Nanobody replacements at the TnpV interface

The starting design is a 118-residue nanobody that lies across a mostly helical face of TnpV, a protein from Clostridia. Every structure and outcome here comes from a model's prediction, and none from experiment.

Target: MGRKKEELSIFEQMGGTYTEKDGILYPNICIGEEETEAMQNTFSGKYGDLWKKYLKENQLERYYHLVHLGQLRQKAAEINEEANELLERIMQKYLQKHKPENPDSTMEMWQLREQAKAMAEEVVLQDVVYCYH

Starting binder: QVQLVESGGGLVQAGGSLRLSCAASRSDFRIVEMGWYRQAPGKQRELVADIFSLGNTFYADSVKGRFTIARDNAKNTAYLQMNSLKPEDTAVYYCNALLARRPGGELWGQGTQVTVSS

Predicted starting complex, target first:
Amino acid sequence: MGRKKEELSIFEQMGGTYTEKDGILYPNICIGEEETEAMQNTFSGKYGDLWKKYLKENQLERYYHLVHLGQLRQKAAEINEEANELLERIMQKYLQKHKPENPDSTMEMWQLREQAKAMAEEVVLQDVVYCYH
Amino acid sequence: QVQLVESGGGLVQAGGSLRLSCAASRSDFRIVEMGWYRQAPGKQRELVADIFSLGNTFYADSVKGRFTIARDNAKNTAYLQMNSLKPEDTAVYYCNALLARRPGGELWGQGTQVTVSS
Repeated sequence: MGRKKEELSIFEQMGGTYTEKDGILYPNICIGEEETEAMQNTFSGKYGDLWKKYLKENQLERYYHLVHLGQLRQKAAEINEEANELLERIMQKYLQKHKPENPDSTMEMWQLREQAKAMAEEVVLQDVVYCYH
Repeated sequence: QVQLVESGGGLVQAGGSLRLSCAASRSDFRIVEMGWYRQAPGKQRELVADIFSLGNTFYADSVKGRFTIARDNAKNTAYLQMNSLKPEDTAVYYCNALLARRPGGELWGQGTQVTVSS
């Protein structure tokens, strides 16, 4: 941000701030503290979003506790990262154990990877995503 | 810290049976996968059997039909029933567990000796 304070935009004069990502400044669009839940429900990855939904439906007190602390999105992103890392570990273990009969067959390799993903996802959903955090 | 407590090894005659147990020292966390590897002197450690929290199992070809793995999720404990033992099964057997949470990731037991005599 290269602006002087006396040249602040109307957004900045009302207390607006920016978040930098990849060298680009994005305005933080929350103007009222009353809107914190809506801002925290932005996309947090496939598993993070599934976890937030699970939490709201099954662990309501914990859900609103995280909303009040302003931590729901951050926690959901952490859960998403953990879920994806576990998914990859399970897939790797599965594929180490299950090899194609023809290693040059792209169709057979694709089928094995889809089987690994389906099994790994069921485990990840049960053991990470649909859990209290 | 979480530890794996192994038991059930020993000396047995060929054709006999042993049951290995591996229990996590705590039950307040989720274990995604539990299993056994074995290592004979001078050989590489090899997967014997494992089992996922949903009940999916995998067995090495050398033990299929003779070994059975099971788990009790409430106790975070796995069992390996080893039947029709052969001298080739002689090895140190190591319990392995994959945790659901990133801290602590993968755990290994200290190993238990299984010796199968003629």

Numbering runs sequentially along each chain, without an antibody scheme. The binder's Val32 and Phe52 cover a hydrophobic patch made of target Leu86, Ile90, Met119 and Val123. On one side, binder Glu33, Asp50 and Glu106 form salt bridges with the target's lysine pair, Lys93 and Lys97. On the other, binder Arg30 and Ser53 meet target Asp127, while Arg102 in CDR3 reaches target Glu81 and Glu85. Each candidate is built on and compared with the parent sequence, meaning the best design so far.

1. F52A removes the CDR2 ring that rests on target Ile90, Met119 and Val123. The mutant should bind about as well as the parent sequence, which stays. Ala52 makes no lasting contact, and binder Glu33 and Phe58 lose some packing, so the ring seems to contribute less than its position suggests.

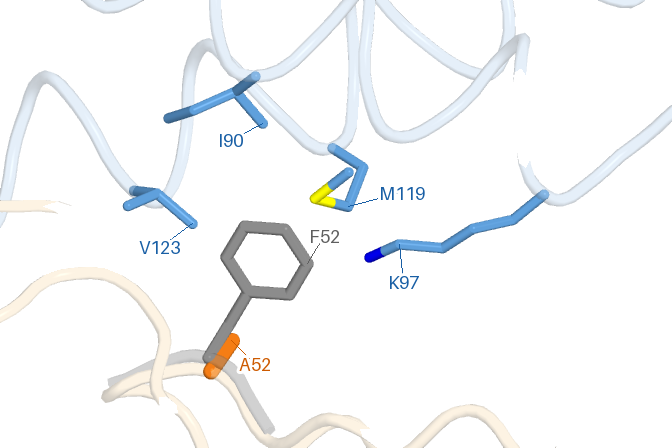
F52A beside target Ile90, Lys97, Met119 and Val123, with the old side chain gray, the new one orange and target residues blue. These views use one predicted model apiece and draw its polar contacts as dashes; the text counts only contacts that most of the models share.

2. G104P replaces a CDR3 glycine that has no steady contact with the target. The variant's affinity is estimated to be higher than that of the parent sequence, and it is carried forward. Pro104 lies against target Glu85, Leu86 and Arg89, and binder Arg30 gains a hydrogen bond to the target backbone at Asp127. Proline probably adds packing surface while stiffening the loop.

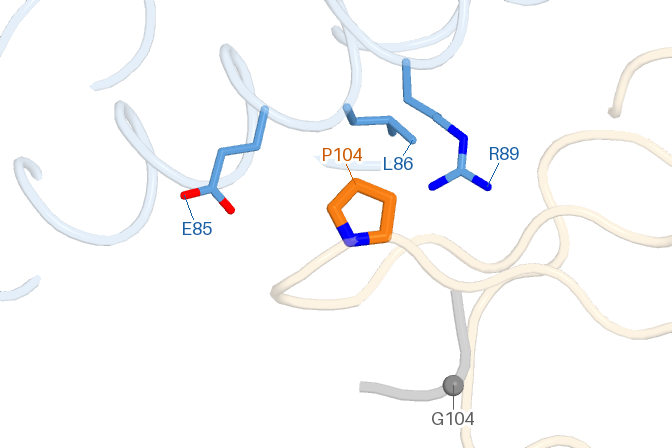
G104P beside target Glu85, Leu86 and Arg89, with the old binder laid onto the new pose.

3. F52Y adds a hydroxyl to the ring covering target Ile90, Met119 and Val123. It is likely an improvement, and joins the parent sequence. Tyr52 keeps that packing and hydrogen-bonds to target Lys97. Since removing the ring made little difference, the new polar contact is a plausible source of the gain.

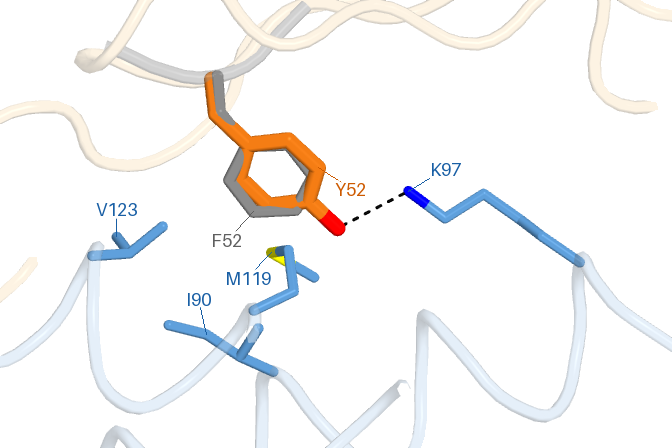
F52Y with target Ile90, Lys97, Met119 and Val123.

4. V32T+D50E+F58W+P103L changes the valine on the target's hydrophobic patch, the aspartate paired with its Lys97, the phenylalanine on its Lys97 and His98, and a proline grazing its Glu85. The binder is predicted to hold on more loosely than the parent sequence, so the set is dropped. Thr32 hydrogen-bonds to target Asp127 but leaves Val123, while Glu50 and Trp58 keep the old partners. Leu103 finds no steady contact, and neighbouring Pro104 loses target Glu85 and Leu86. Either loss of packing could be responsible.

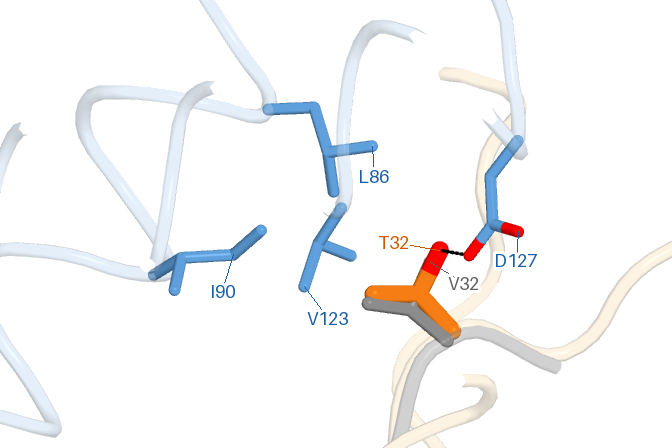
V32T with target Leu86, Ile90, Val123 and Asp127.

5. R30H+E33F+D50Y+S53D replaces the arginine on target Asp127 and Cys131, two acids serving the lysine pair, and the serine bonded to target Gln126 and Asp127. Predicted affinity stands far below that of the parent sequence, which is retained. The candidate cannot be placed reliably. Removing salt bridges and putting an acid beside target Asp127 are both plausible costs.

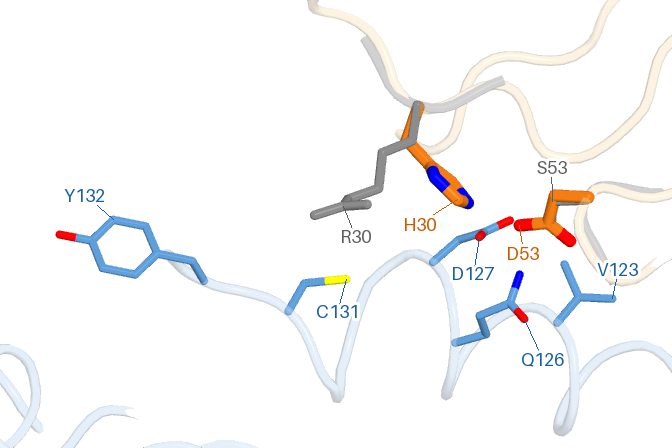
R30H and S53D laid onto the earlier design's pose, near target Gln126, Asp127 and Cys131.

6. V32R replaces only the CDR1 valine that sits among target Leu86, Ile90, Val123 and Asp127. This binder should bind far less avidly than the parent sequence, and is discarded. No dependable pose emerges. A long, charged side chain probably cannot fit a largely hydrophobic site suited to valine, even with an aspartate nearby.

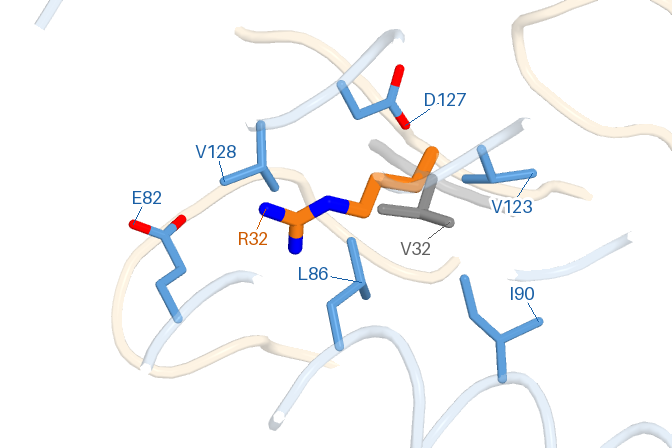
V32R with target Leu86, Ile90, Val123 and Asp127.

7. L54I moves the branch point of a CDR2 side chain touching target Glu122, Val123 and Gln126. The mutant is expected to bind more avidly than the parent sequence, and takes its place. Ile54 also reaches target Met119, although binder Tyr52 loses target Ile90 and binder Ser53 loses its bond to Gln126. A better fit to the helix may outweigh those losses.

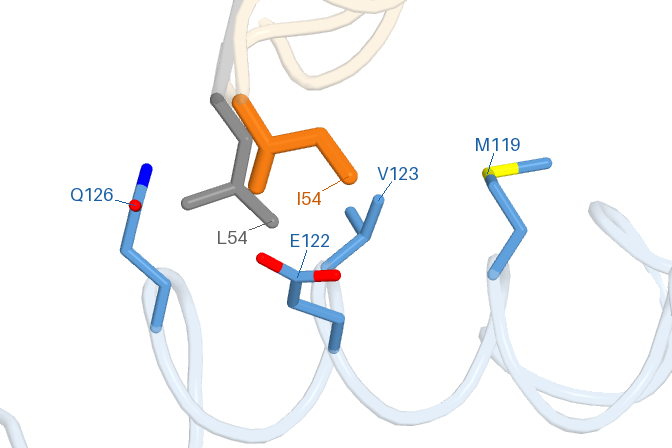
L54I with target Met119, Glu122, Val123 and Gln126.

8. E33L removes the acid that bridges target Lys93 and Lys97. The variant's affinity is estimated to be close to that of the parent sequence, which is unchanged. Leu33 leans on target Lys93 and binder Tyr52 regains Ile90, while binder Arg102 loses its salt bridge to Glu85. Packing along the lysine's hydrocarbon stem may compensate for the lost charge pairing.

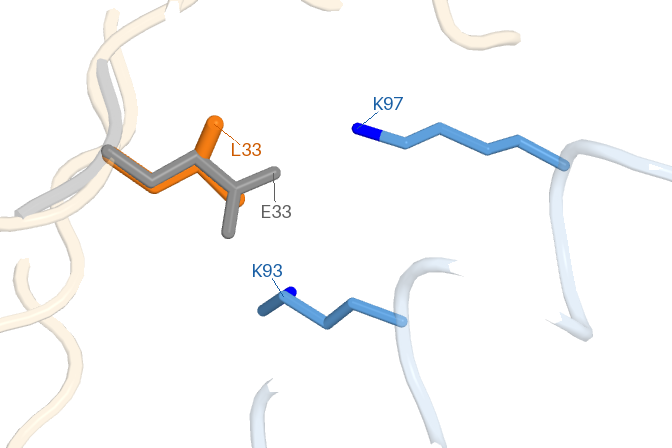
E33L with target Lys93 and Lys97.

9. R30K+E33L+R102S+G105L alters the arginine on target Asp127 and Cys131, the acid at the lysine pair, the arginine among target Glu81, Glu82 and Glu85, and a glycine without steady contacts. The combination is likely an improvement, and becomes the parent sequence. Lys30 keeps target Asp127, Leu33 rests on target Lys93, and Ser102 touches target Glu82 and hydrogen-bonds to Glu85. Leu105 has no stable partner. Binder Leu98 gains target Lys93, while binder Asn96 and Pro104 lose hydrogen bonds. E33L alone was neutral, and no single replacement can be credited.

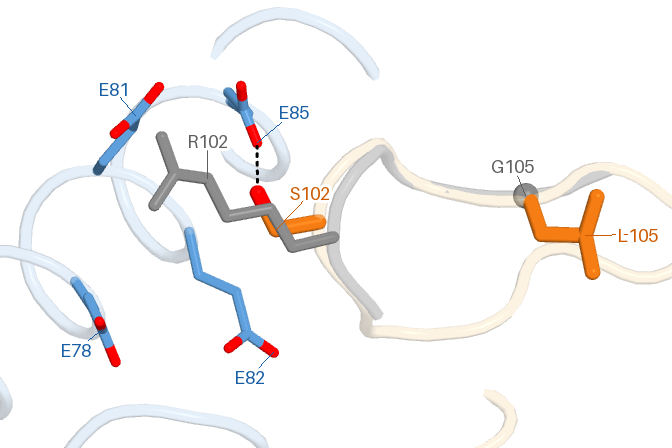
R102S and G105L with target Glu78, Glu81, Glu82 and Glu85.

10. V32K+D50K+Y52M+S53N changes the valine and tyrosine on the hydrophobic patch, the aspartate paired with target Lys97, and the serine bonded to target Asp127. The binder is predicted to hold on far more loosely than the parent sequence, which stands. There is no trustworthy pose to inspect. Lys32 may repeat the problem of arginine there, and Lys50 would put a like charge beside target Lys97.

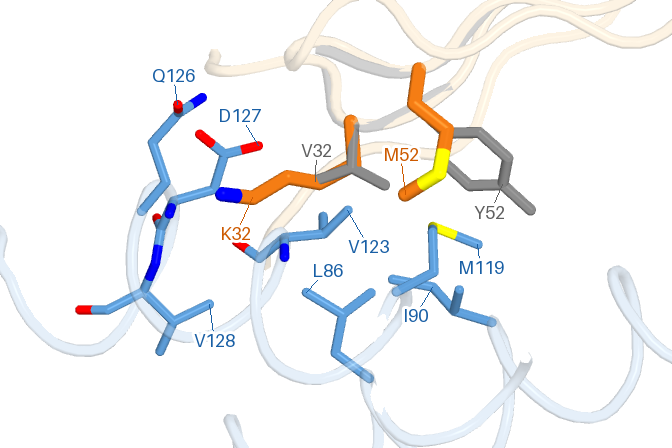
Y52M and V32K laid onto the earlier design's pose, near target Leu86, Ile90, Met119, Val123 and Asp127.

11. Y52A strips away the ring on target Ile90, Met119 and Val123, along with its hydrogen bond to Lys97. Computed affinity stands about level with that of the parent sequence, so tyrosine stays. Ala52 only brushes target Val123. The contacts do not explain why tyrosine improves on phenylalanine earlier yet is dispensable here, although the surrounding sequence has changed.

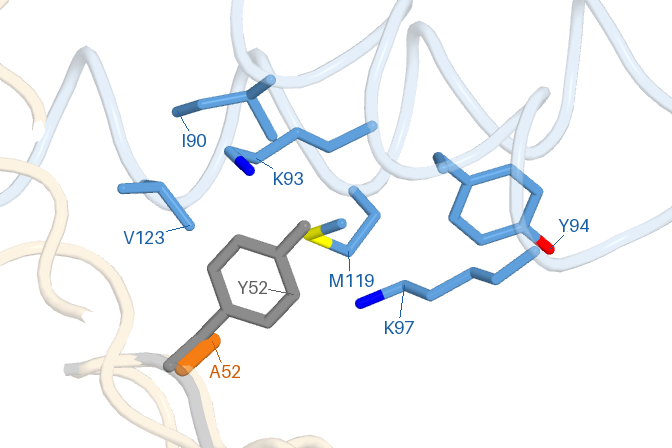
Y52A with target Ile90, Lys97, Met119 and Val123.

12. K30R restores arginine where lysine lies against target Asp127. This binder should bind about as avidly as the parent sequence, and Lys30 is kept. Arg30 forms a salt bridge with target Asp127 and recovers Cys131, but either basic side chain appears sufficient.

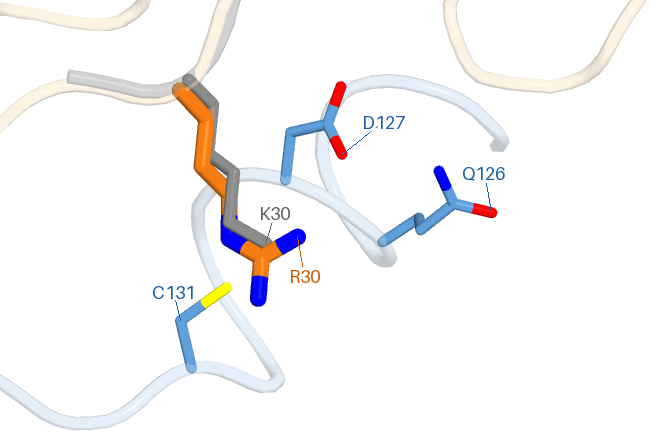
K30R with target Gln126, Asp127 and Cys131.

13. L33Q puts an amide in place of the leucine on target Lys93. The mutant is expected to bind much as the parent sequence does, and is not adopted. Gln33 skims the lysine pair, and binder Leu98 slips off target Lys93. With glutamate, leucine and glutamine behaving alike, this position seems fairly permissive.

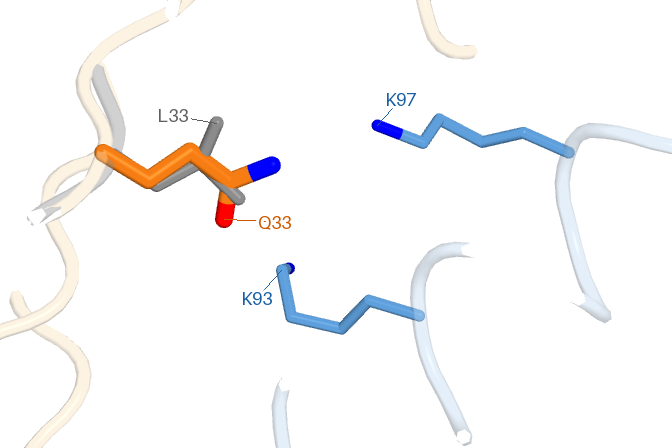
L33Q with target Lys93 and Lys97.

14. K30L+V32K+F58Y+E106D replaces the lysine on target Asp127, the valine on the patch, the ring on target Lys97 and His98, and the acid paired with target Lys93. The variant's affinity is estimated to be far lower than that of the parent sequence, and it is dropped. Leu30 scarcely reaches target Asp127, while Lys32 bonds to that residue's backbone but loses target Val123. Tyr58 keeps the ring's contacts, and Asp106 bridges target Arg89 and Lys93. Given V32R, Lys32 is the leading suspect, though it is not isolated here.

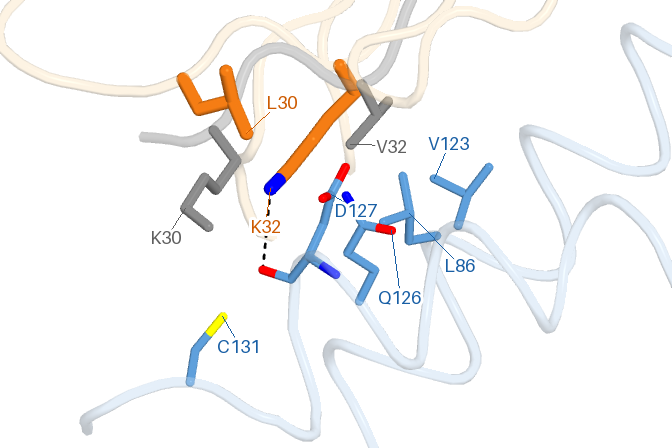
V32K and K30L with target Leu86, Val123, Asp127 and Cys131.

15. F58Y alone adds a hydroxyl to the ring against target Lys97 and His98. It is likely a wash, and the parent sequence keeps phenylalanine. Tyr58 makes the same contacts, which suggests that the previous candidate's loss comes from its other replacements.

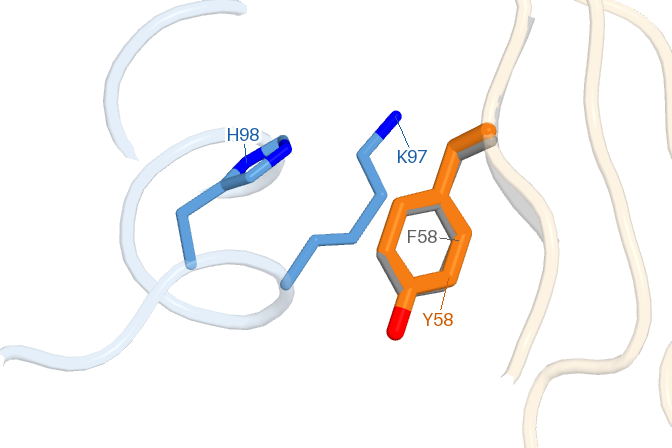
F58Y with target Lys97 and His98.

16. L33R+Y52I+A100M+S102Y changes the leucine on target Lys93, the tyrosine on the patch, an alanine just reaching target Glu82, Leu86 and Val128, and the serine bonded to target Glu85. The modelled binder holds on far more loosely than the parent sequence, and is set aside. Its placement is uncertain. Arg33 may be repelled by the lysine pair, and the bulkier Met100 and Tyr102 may crowd CDR3.

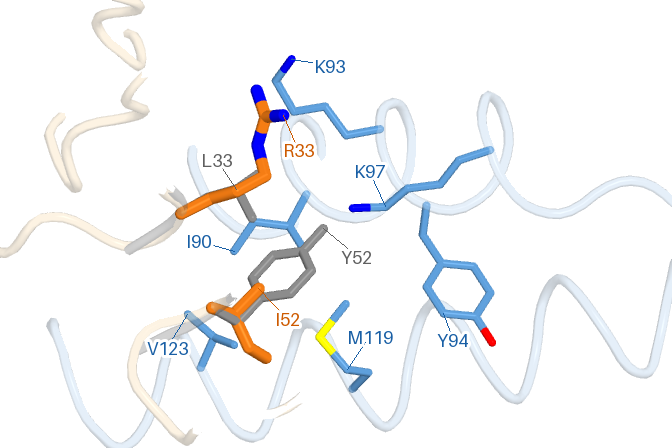
Y52I and L33R laid onto the earlier design's pose, near target Ile90, Lys93, Lys97 and Met119.

17. K30S+S53M+F58M+R101K replaces the lysine and serine that meet target Asp127, the ring on target Lys97 and His98, and an arginine grazing target Glu82. Predicted affinity stands far below that of the parent sequence, which remains. With no reliable pose, the cause is unresolved, but methionine could reproduce neither the hydroxyl bond of binder Ser53 nor the flat face of Phe58.

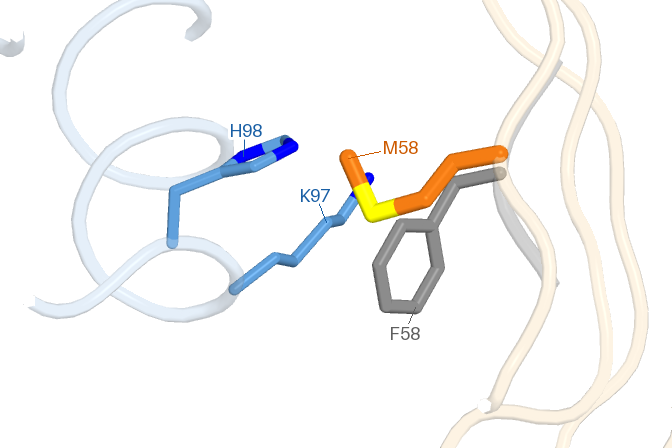
F58M with target Lys97 and His98.

18. V32E+P103F+P104E+E106Y changes the valine on the patch, the proline grazing target Glu85, the proline on target Glu85, Leu86 and Arg89, and the acid paired with target Lys93. This binder should bind far less avidly than the parent sequence, and is not kept. Glu32 brings a negative charge close to target Asp127, and Phe103 has no steady partner. Glu104 trades packing for a salt bridge to target Arg89, Tyr106 makes the opposite trade at target Lys93, and binder Ser102 loses its contacts. Charge repulsion and an unsettled CDR3 may both contribute.

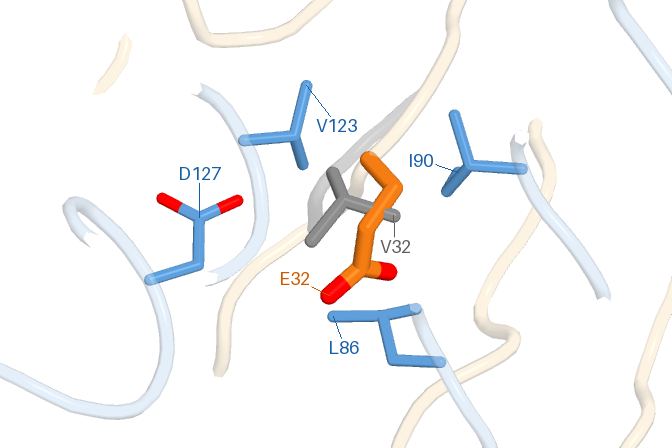
V32E with target Leu86, Ile90, Val123 and Asp127.

The best design is candidate 9, which carries R30K+E33L+F52Y+L54I+R102S+G104P+G105L relative to the start. It is predicted to bind far better than the starting design, and its interface is modelled with confidence.

Final binder: QVQLVESGGGLVQAGGSLRLSCAASRSDFKIVLMGWYRQAPGKQRELVADIYSIGNTFYADSVKGRFTIARDNAKNTAYLQMNSLKPEDTAVYYCNALLARSPPLELWGQGTQVTVSS

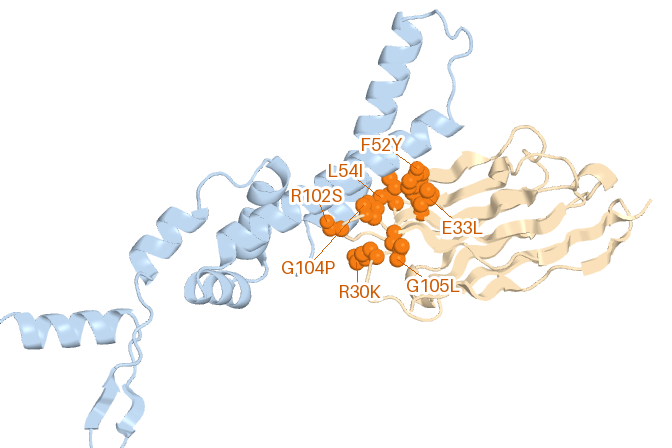
The whole final complex, with the target pale blue, the binder pale orange and side chains that differ from the start as orange spheres.

The predictions favor compact nonpolar side chains against this target's helices: binder Val32 on Leu86 and Val123, binder Ile54 on Met119, Glu122 and Val123, and binder Pro104 on Glu85, Leu86 and Arg89. Each is supported by a single replacement. Tyrosine is preferred to phenylalanine at binder position 52, although alanine is tolerated. Position 30 accepts lysine or arginine, position 33 glutamate, leucine or glutamine, and position 58 phenylalanine or tyrosine.

Around that core, the favored binder offers acids, Asp50 and Glu106, to target Lys97 and Lys93, and small hydroxyl side chains, Ser53 and Ser102, to target Asp127 and Glu85. These preferences are less certain, because the positions change only in combinations. Above all, the predictions argue against a long or charged side chain at binder position 32. More tentatively, they disfavor positive charge facing the lysine pair and negative charge beside target Asp127.